A phenylalanine followed by two prolines marks a loop in the binding site on the target, a DUF2007 domain-containing protein from an Armatimonadota bacterium. The site also takes in helical surface and several acidic side chains.

Target sequence, possibly a single domain of the protein: MDMRWYILGERERQRIGQFVAVAAAYDDMTATLVRDHLLQNGIDAAFPPVFTLYWSKPTRIWVHADDEAEALRLLEELRARWVSN

Starting binder, an antibody Fv: VH: QVQLVQSGAEVKETGESLNISCKVSGNTSAKKRISWVRQMPGNGLEWMGRIDTSDSDTNYRPSFQGHVTISADKSTSTAYLQWRSLKASDTAMYYCARENGLYEDDGNAYTVIAIWGQGTMVTVSS VL: EIVMTQSPLTLPVTPGAPASISCRSSQSPLDSYADKFRDWYLQKPGQSPQLLIYLVSTRFSGVPDRFSGSGSGTDFTLKISRVEAEDVGVYYCMQSVGTIDFGQGTRLEIK

The predicted pose of the binder on its target:
Amino acid sequence: MDMRWYILGERERQRIGQFVAVAAAYDDMTATLVRDHLLQNGIDAAFPPVFTLYWSKPTRIWVHADDEAEALRLLEELRARWVSN
Amino acid sequence: QVQLVQSGAEVKETGESLNISCKVSGNTSAKKRISWVRQMPGNGLEWMGRIDTSDSDTNYRPSFQGHVTISADKSTSTAYLQWRSLKASDTAMYYCARENGLYEDDGNAYTVIAIWGQGTMVTVSS
Amino acid sequence: EIVMTQSPLTLPVTPGAPASISCRSSQSPLDSYADKFRDWYLQKPGQSPQLLIYLVSTRFSGVPDRFSGSGSGTDFTLKISRVEAEDVGVYYCMQSVGTIDFGQGTRLEIK
């Protein structure tokens, strides 16, 4: 199974200001798909901010810290659907 | 899955009051900004204003200020659009929309609208 | 508040042909990053609007790759490489710096 994104473990969830990184993706299309899943479920996202422009891959997906737990739950759901297909 | 479910169509007369609602169903996030968008018959989309349902902070497009009231009930996750006295020119389709914030590290906040309500048709006869 | 002006207002297209819709804003953003917050929405007949493209050129999930967006400053463009019957509807550009301002809409029609 070619999973091109992953959920960040607790130690890997960087925090900058009000935002926390919750996932990482190896290409822009996959990063957009993951971010759009969060947007479709009402989770606000950080636009790929200046601090992520210096890293080509993997692209981190950031959410507001108040949404961390729900974002992780939604990403677990997305991962389950992705793997089962 | 977040859905915005709006109250049903309304047929009213000039001078009547009206309150239409937009309930956030399946809410998965802590805070929501809800916009109201008017579409008059045969015309385009007009943003009317927004409310942050977490603290009731409300912003109006100046042309709508004083003509409608936008409010929310945090306990029911419902936003409202209200008229004290309807005019025939209020005949329109009204959409609520969930504003997703897009943020940059410089603190700027911008909006994308991925989630729209189904619309509420309001018909005002004289 | 920014006026968004679309052209053309009505766009009849032969099936399979390309289509191009222009959007011009009344002001250039003072911050160069602010001009990236330009979206395109489609309202199909009898439906609520739906997001097509955000951040000038990012296709929302599920949007076919025949749709593309581009632009900078005051001038933004939506292109459809080969129009299909399901593309019929009204296309709106939108900006969200401050107020939310929609263009007046472009009705895409099959001729």
């Amino acid at each position: 199974m070619d999973m091109r994104w992953y959920i960040l473990g607790e130690r890997e969830r960087q925090r900058i200001g009000q935002f926390v990184a919750v996932a990482a993706a190896y290409d822009d299309m996959t990063a957009t798909l993951v971010r759009d899943h969060l947007l479709q479920n009402g989770i606000d996202a950080a636009f790929p901010p200046v601090f992520t422009l210096y890293w080509s891959k993997p692209t981190r997906i950031w959410v507001h810290a108040d949404d961390e737990a729900e974002a992780l739950r939604l990403l677990e759901e997305l991962r389950a659907r992705w793997v089962s297909n | 899955q977040v859905q915005l479910v709006q109250s049903g169509a309304e047929v009213k007369e000039t001078g009547e009051s009206l309150n239409i609602s937009c309930k956030v169903s399946g809410n998965t996030s802590a805070k929501k900004r809800i916009s109201w968008v008017r579409q008059m018959p045969g015309n385009g989309l007009e943003w009317m204003g927004r409310i942050d349902t977490s603290d009731s902070d409300t912003n109006y497009r100046p042309s709508f200020q004083g003509h409608v009231t936008i409010s929310a009930d945090k306990s029911t996750s419902t936003a409202y659009l209200q008229w004290r006295s309807l005019k025939a020119s209020d005949t329109a389709m009204y959409y609520c929309a969930r504003e997703n914030g897009l943020y940059e590290d410089d603190g700027n906040a911008y909006t994308v609208i991925a989630i729209w309500g189904q619309g509420t048709m309001v018909t005002v006869s004289s | 508040e920014i006026v968004m002006t679309q052209s053309p207002l009505t766009l009849p297209v032969t099936p399979g042909a390309p289509a191009s819709i222009s959007c011009r804003s009344s002001q250039s953003p003072l911050d160069s990053y602010a001009d990236k917050f330009r979206d395109w929405y489609l309202q199909k007949p009898g439906q609520s609007p739906q997001l097509l493209i955000y951040l000038v050129s990012t296709r929302f999930s599920g949007v076919p790759d025949r749709f593309s967006g581009s632009g900078s400053g005051t001038d933004f463009t939506l292109k459809i490489s080969r129009v299909e019957a399901e593309d019929v509807g009204v296309y709106y550009c939108m900006q969200s710096v401050g107020t939310i301002d929609f263009g007046q809409g472009t009705r895409l029609e099959i001729k």

All structures and binding effects here come from computation, so they are presumably sensible estimates but are not measurements. Binder residues carry H: for the heavy chain or L: for the light chain, numbered sequentially along each, while target residues have no prefix. Each design is built on, and compared with, the best so far, called the incumbent.

What happens when H:D105F in CDR-H3 is combined with L:F60A in CDR-L2?

Prediction: The pair is computed to be unfavorable. At the start, H:Asp105 rests against Pro49 and Val50, and L:Phe60 against Asp36 and Gln40. The variant cannot be placed reliably on the target. Either adding a bulky ring or removing one could be responsible.

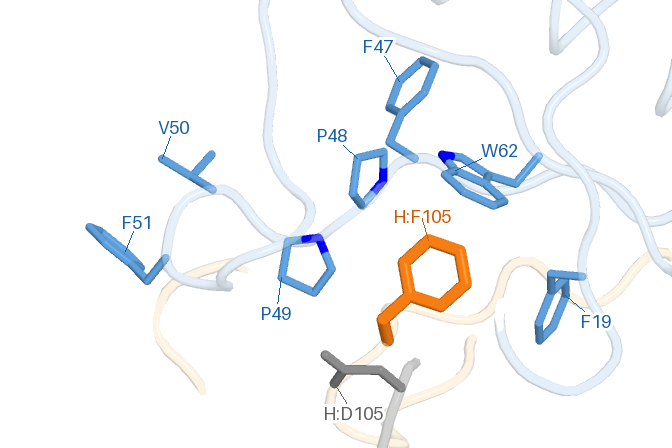
H:D105F is shown with the old side chain gray, the new one orange, and target residues, including Pro49 and Val50, blue. The close-ups each come from a single predicted structure, whose polar contacts are dashed; the description keeps to bonds found in a majority of the models.

How does the design fare with H:A30S in CDR-H1 and L:Y54H in the light framework?

Prediction: It is expected to be a weaker binder. H:Ala30 touches Asp66 and hydrogen-bonds through its backbone to Asp67, while L:Tyr54 hydrogen-bonds to Arg35 and Asp36. Histidine may be too short to replace tyrosine, but no dependable structure emerges, and the two effects cannot be separated.

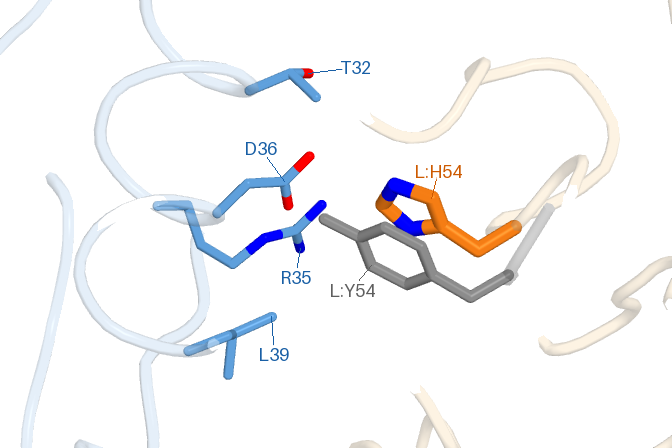
L:Y54H is shown beside Arg35, Asp36 and Leu39.

What does L:S61Y do in CDR-L2?

Prediction: Predicted affinity falls. L:Ser61 sits against the helical Asp36 and hydrogen-bonds to it through both backbone and side chain. The new contacts are uncertain, but tyrosine probably holds its hydroxyl too far out to repeat that arrangement.

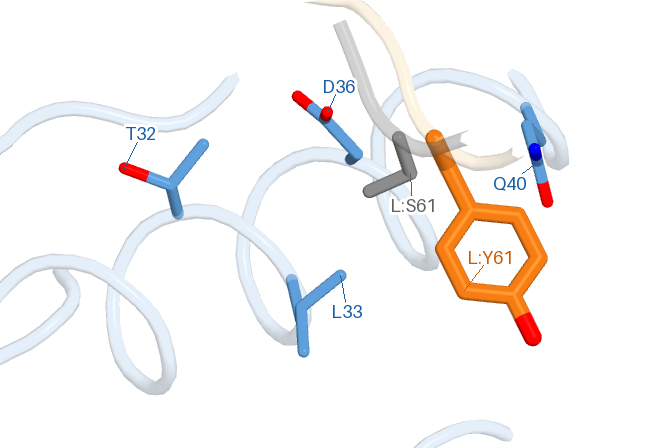
L:S61Y appears with Leu33, Asp36 and Gln40.

What follows when H:G101L adds a side chain in CDR-H3?

Prediction: The modelled interface improves, and this design becomes the incumbent. Leucine keeps glycine's backbone hydrogen bond to Asp44 and adds packing against Phe19 and Asp44. H:Leu102 gains a backbone bond with Phe47, H:Tyr103 shifts from Phe19 to Phe47, and L:Tyr33 reaches Phe51, although H:Thr28 leaves Glu70. The side chain plausibly buries more surface while making the loop less flexible.

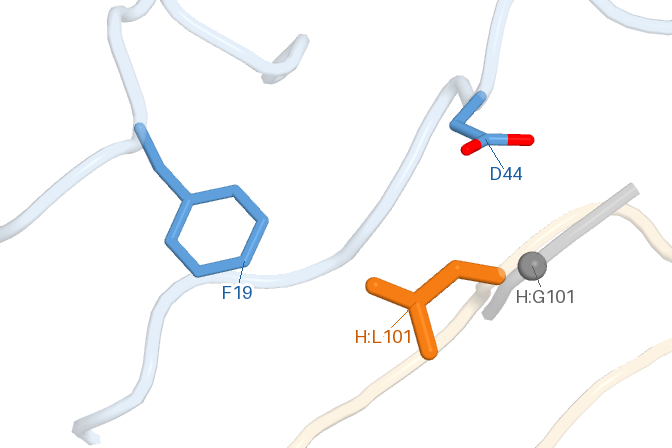
H:G101L is shown with Phe19 and Asp44.

What is the effect of removing a framework hydroxyl with L:Y54F?

Prediction: Predicted affinity falls sharply. In the incumbent, L:Tyr54 leans on Arg35 and hydrogen-bonds to Asp36. Phenylalanine preserves the ring, yet yields no trustworthy complex, which suggests that the hydroxyl's bond to the carboxylate matters.

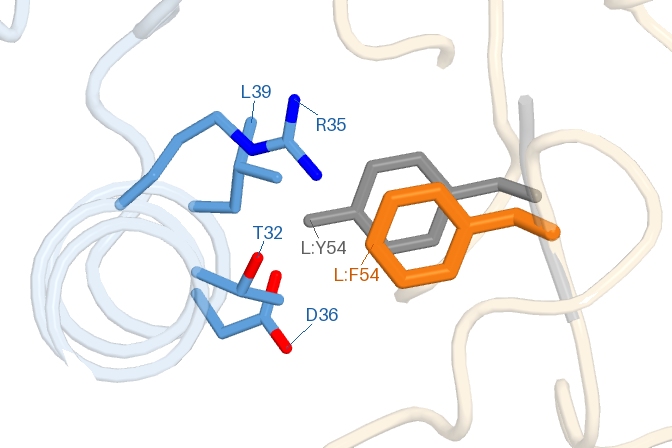
L:Y54F appears alongside Arg35 and Asp36.

How does the shorter side chain of H:N100S fare in CDR-H3?

Prediction: It is computed to be strongly unfavorable. H:Asn100 lies against Leu39, and with serine the binder's position becomes uncertain. Serine is still polar, but may lack the reach to fill that space.

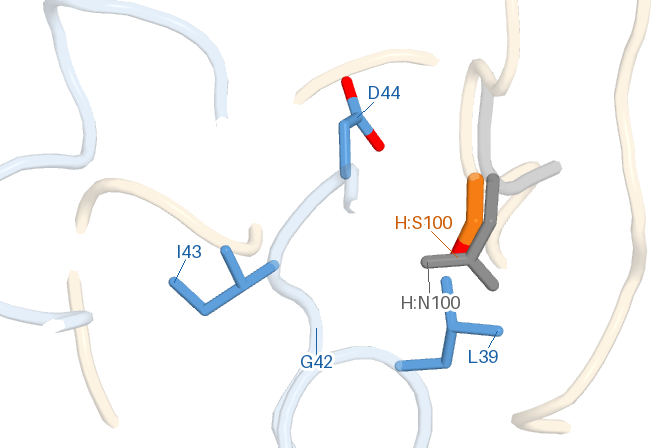
H:N100S is shown near Leu39, Gly42 and Ile43.

And what of a larger side chain there, H:N100W?

Prediction: This design is expected to be a much weaker binder. No clear arrangement replaces the Leu39 contact, perhaps because the indole crowds the neighboring target loop. Together with serine, this suggests a position particular about both size and polar geometry.

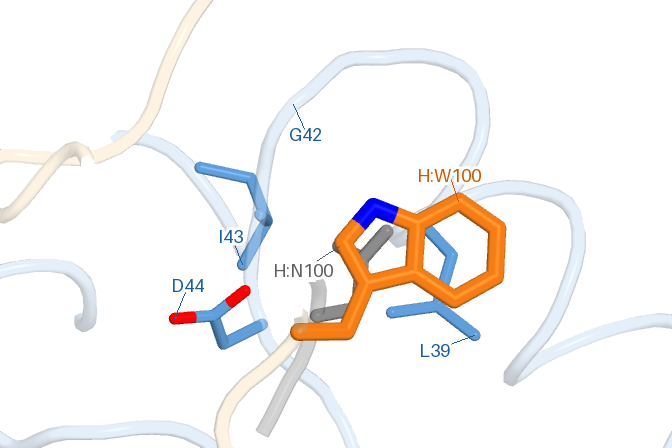
H:N100W is shown near Leu39, Ile43 and Asp44.

What does a positive charge in the framework, L:Y54K, bring?

Prediction: The modelled interface deteriorates greatly. Lysine could in principle pair with tyrosine's partner Asp36, but no reliable complex supports that. It lacks the ring that lies against Arg35, and its charge may repel that arginine.

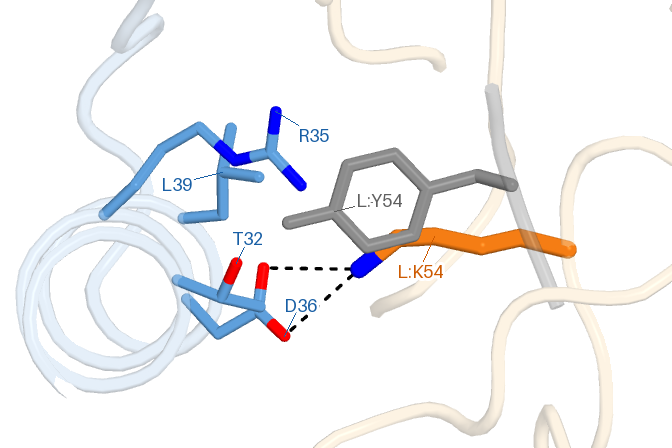
L:Y54K appears with Thr32, Arg35 and Asp36.

How does CDR-L2 respond to the hydrophobic substitution L:S61I?

Prediction: Predicted affinity decreases. Isoleucine keeps the backbone bond and packing with Asp36 and reaches Leu33, but gives up serine's side-chain hydrogen bond. L:Tyr54 also loses contact with Arg35, and L:Thr58 with Thr32. The added nonpolar contact apparently does not cover these losses.

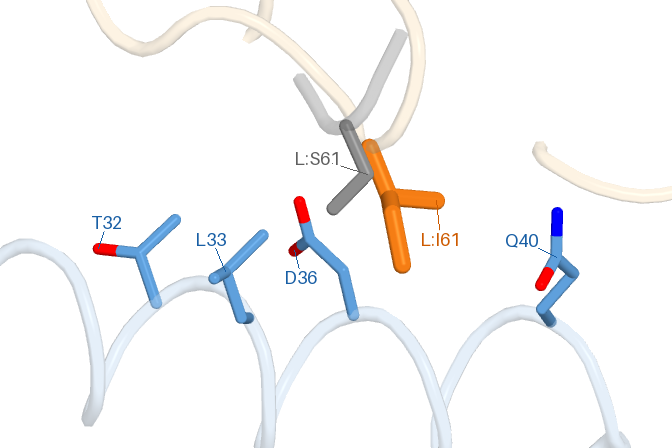
L:S61I is shown beside Thr32, Leu33 and Asp36.

What comes of L:T58I, also in CDR-L2?

Prediction: The substitution is computed to be unfavorable. Both side chains touch Thr32, so the local contact does not explain it. The cost may lie elsewhere, as H:Ala30 parts from Asp66, L:Tyr33 from Phe51, and L:Tyr54 from Arg35.

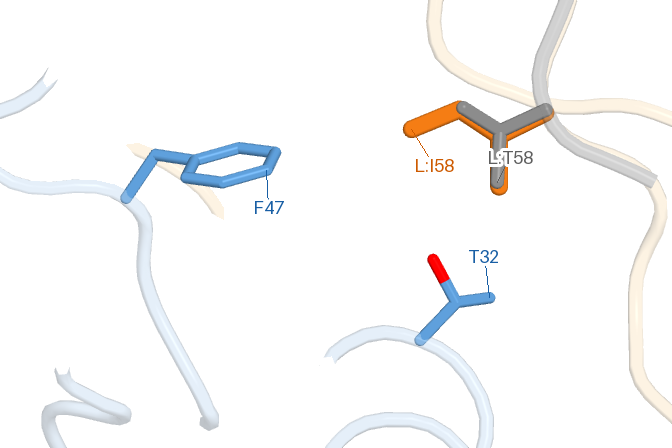
L:T58I appears with Thr32 and Phe47.

What happens with H:L101W in CDR-H3 plus L:F37S in CDR-L1?

Prediction: Predicted affinity decreases steeply. H:Leu101 fits against Phe19 and Asp44, and L:Phe37 against Phe51, whereas the variant has no well-defined placement. Tryptophan's bulk, the missing light-chain ring, or both could be the cause.

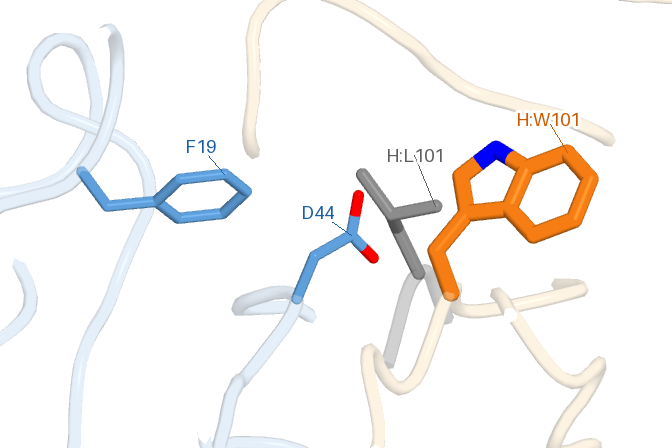
H:L101W is shown with Phe19 and Asp44.

What does adding a hydroxyl in CDR-L1 through L:F37Y do?

Prediction: Predicted affinity rises, and L:F37Y joins H:G101L in the incumbent. The old ring touches Phe51, but tyrosine makes no consistent target contact, so the benefit seems indirect. H:Asn100 gains a hydrogen bond to the Leu39 backbone, H:Leu101 pairs backbones with Ala45, and H:Tyr103 returns to Phe19. In exchange, Phe47 loses its bond to H:Leu102 and its packing with H:Tyr103, and H:Ala30 leaves Asp66.

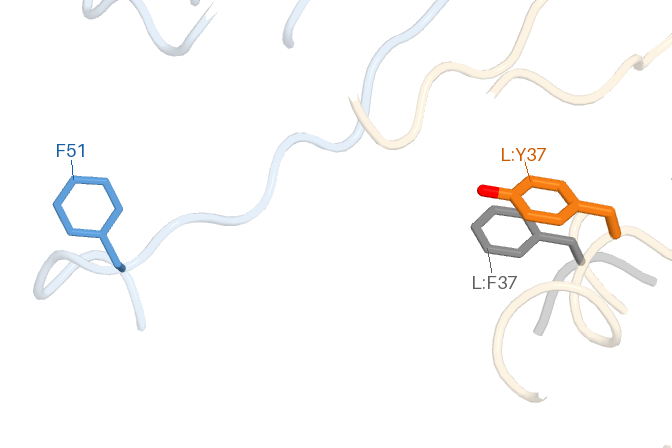
L:F37Y is shown with Phe51.

How does H:L101Y in CDR-H3 fare on this background?

Prediction: The design is expected to be a far weaker binder. H:Leu101 rests on Asp44 and makes backbone hydrogen bonds to Asp44 and Ala45. With tyrosine, the complex cannot be modelled with confidence. The loop, with its present sequence, may not accommodate the ring.

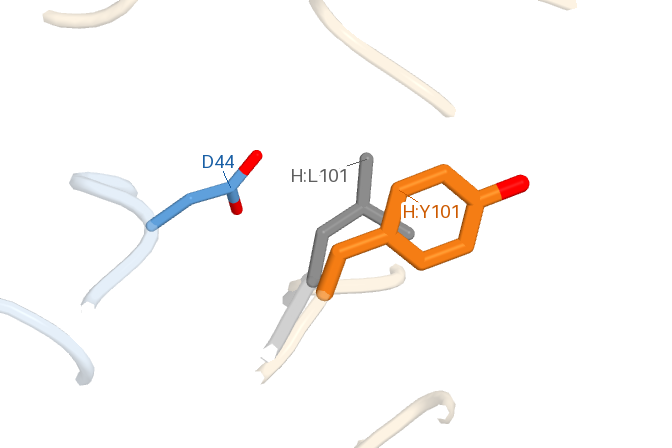
H:L101Y appears beside Asp44.

What results from pairing H:L101K in CDR-H3 with L:S61V in CDR-L2?

Prediction: Predicted affinity is about unchanged, and the incumbent stays. Lysine preserves leucine's contacts with Asp44 and Ala45 without adding a salt bridge. Valine loses serine's side-chain bond to Asp36 but keeps the backbone bond and adds packing with Leu33 and Gln40, while L:Phe60 reaches Leu39. The substitutions may each be neutral or may offset one another.

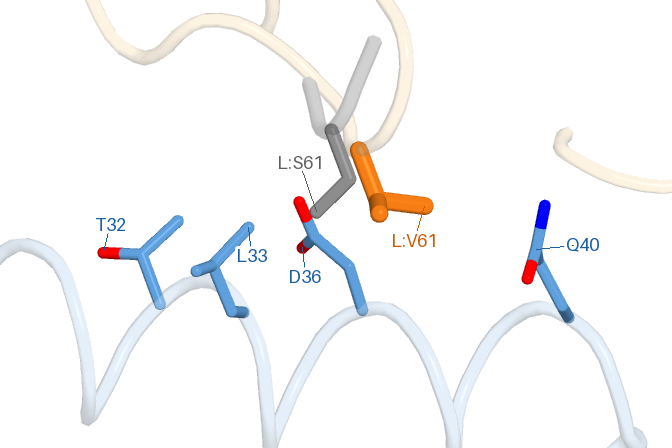
L:S61V is shown with Leu33, Asp36 and Gln40.

What is the effect of H:N27R in CDR-H1 together with L:F60H in CDR-L2?

Prediction: The modelled interface deteriorates severely. H:Asn27 hydrogen-bonds to the Asn41 backbone and touches Glu70, while L:Phe60 covers Asp36 and Gln40. The new contacts cannot be established. Arginine may be too long or histidine too polar, and neither is tested alone.

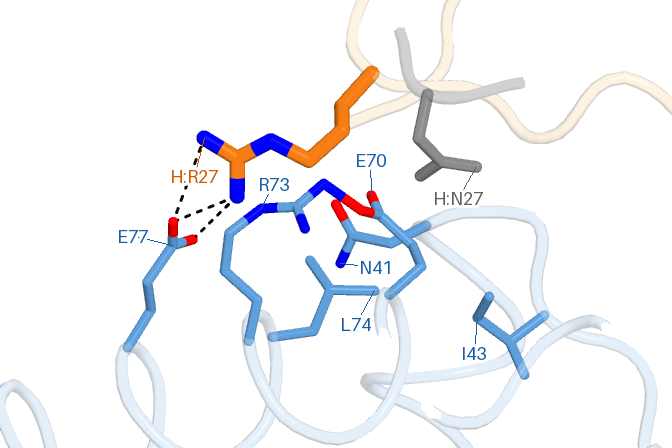
H:N27R appears among Asn41, Glu70, Arg73 and Leu74.

What if H:N27Q lengthens that CDR-H1 side chain by one methylene?

Prediction: This is computed to be highly unfavorable. Glutamine still touches Glu70 but loses the hydrogen bond to the Asn41 backbone. A backbone partner has little freedom to move, so the amide probably needs asparagine's exact reach.

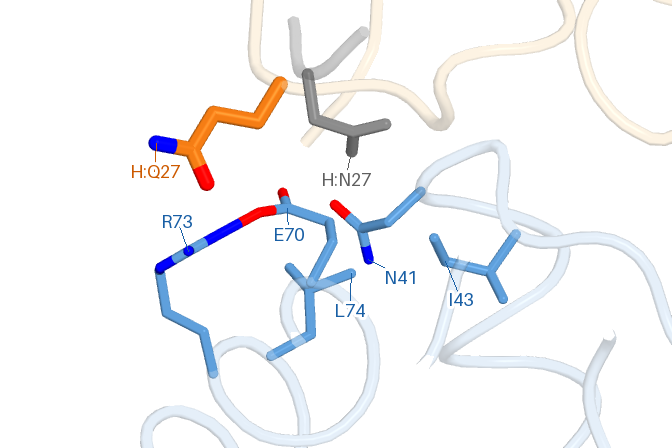
H:N27Q is shown near Asn41, Ile43 and Glu70.

How do H:E104Y in CDR-H3 and L:Y54N in the framework fare together?

Prediction: Predicted affinity falls a long way. H:Glu104 only grazes Phe47, Pro48 and Pro49, whereas L:Tyr54 now hydrogen-bonds to Arg35 and Asp36 and lies against Asp36 and Leu39. The variant finds no convincing placement. Earlier substitutions make the lost L:Tyr54 the likelier cause, though H:E104Y may contribute.

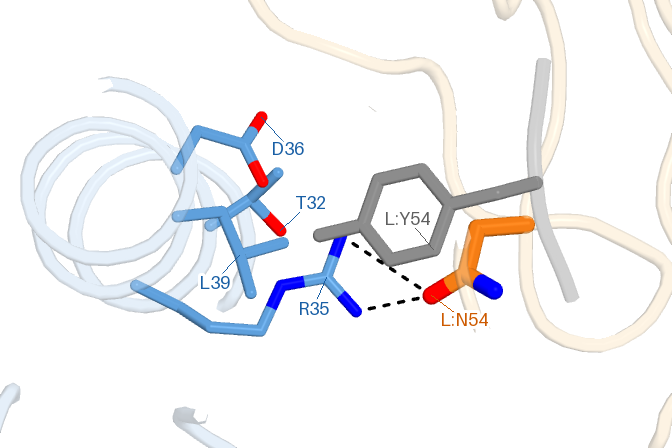
L:Y54N appears with Arg35, Asp36 and Leu39.

What happens when H:L101Y and H:D105S are both made in CDR-H3?

Prediction: Predicted affinity increases, and both enter the incumbent. H:Tyr101 keeps leucine's contacts with Asp44 and Ala45. Where H:Asp105 merely brushes Phe19, H:Ser105 forms a backbone-to-backbone hydrogen bond with Phe47 and nestles against Pro48 and Pro49. Since H:L101Y alone is computed to be very unfavorable, serine makes the difference in its presence, perhaps because a small, neutral residue can approach the prolines closely. Whether tyrosine itself adds anything is unknown, as H:D105S is not tested alone.

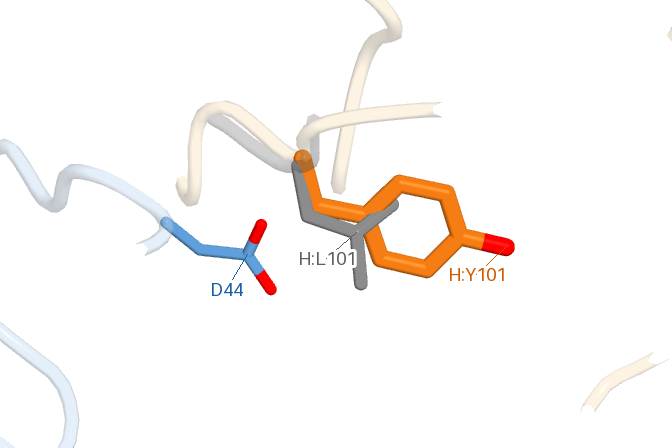
H:L101Y is shown next to Asp44.

This design is the best overall, and is expected to be a much stronger binder than the start. It carries H:G101Y, reached by way of leucine, along with H:D105S and L:F37Y, and its interface is modelled with confidence.

Final sequence: VH: QVQLVQSGAEVKETGESLNISCKVSGNTSAKKRISWVRQMPGNGLEWMGRIDTSDSDTNYRPSFQGHVTISADKSTSTAYLQWRSLKASDTAMYYCARENYLYESDGNAYTVIAIWGQGTMVTVSS VL: EIVMTQSPLTLPVTPGAPASISCRSSQSPLDSYADKYRDWYLQKPGQSPQLLIYLVSTRFSGVPDRFSGSGSGTDFTLKISRVEAEDVGVYYCMQSVGTIDFGQGTRLEIK

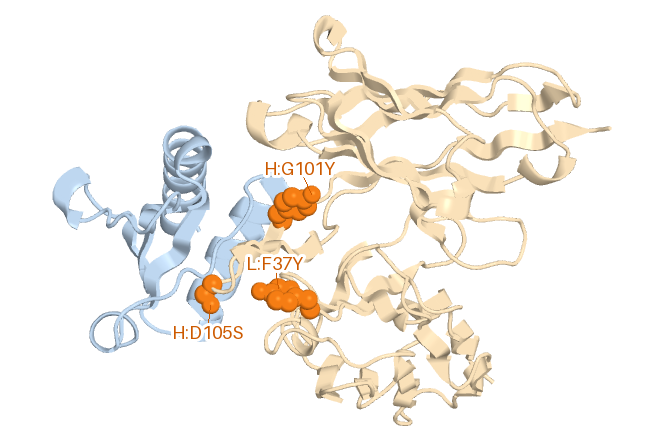
The whole final complex shows the target in pale blue, the binder in pale orange, and side chains that differ from the start as orange spheres.

The predictions favor a binder whose CDR-H3 runs along the target loop from Asp44 to Pro49, making backbone hydrogen bonds through H:Tyr101, H:Tyr103 and H:Ser105. Heavy position 101 suits leucine, or tyrosine when accompanied by the small, neutral H:Ser105. H:Leu102 and H:Tyr103 offer nonpolar surface to Phe47 and Phe19, and L:Tyr37 seems to help indirectly. In the final model, H:Arg33 and H:Arg98 form salt bridges with Asp44, and H:Lys32 with Asp67, though no substitution tests them.

Elsewhere, the predictions favor short amides at H:Asn27 and H:Asn100 to meet the target backbone. Around Asp36 they favor both the ring and the hydroxyl of L:Tyr54, a small residue such as L:Ser61, and probably the ring of L:Phe60, which is only changed in pairs. They argue against replacing L:Tyr54, resizing either asparagine, putting isoleucine at light position 58 or isoleucine or tyrosine at light position 61, and placing a large aromatic at heavy position 101 while H:Asp105 remains.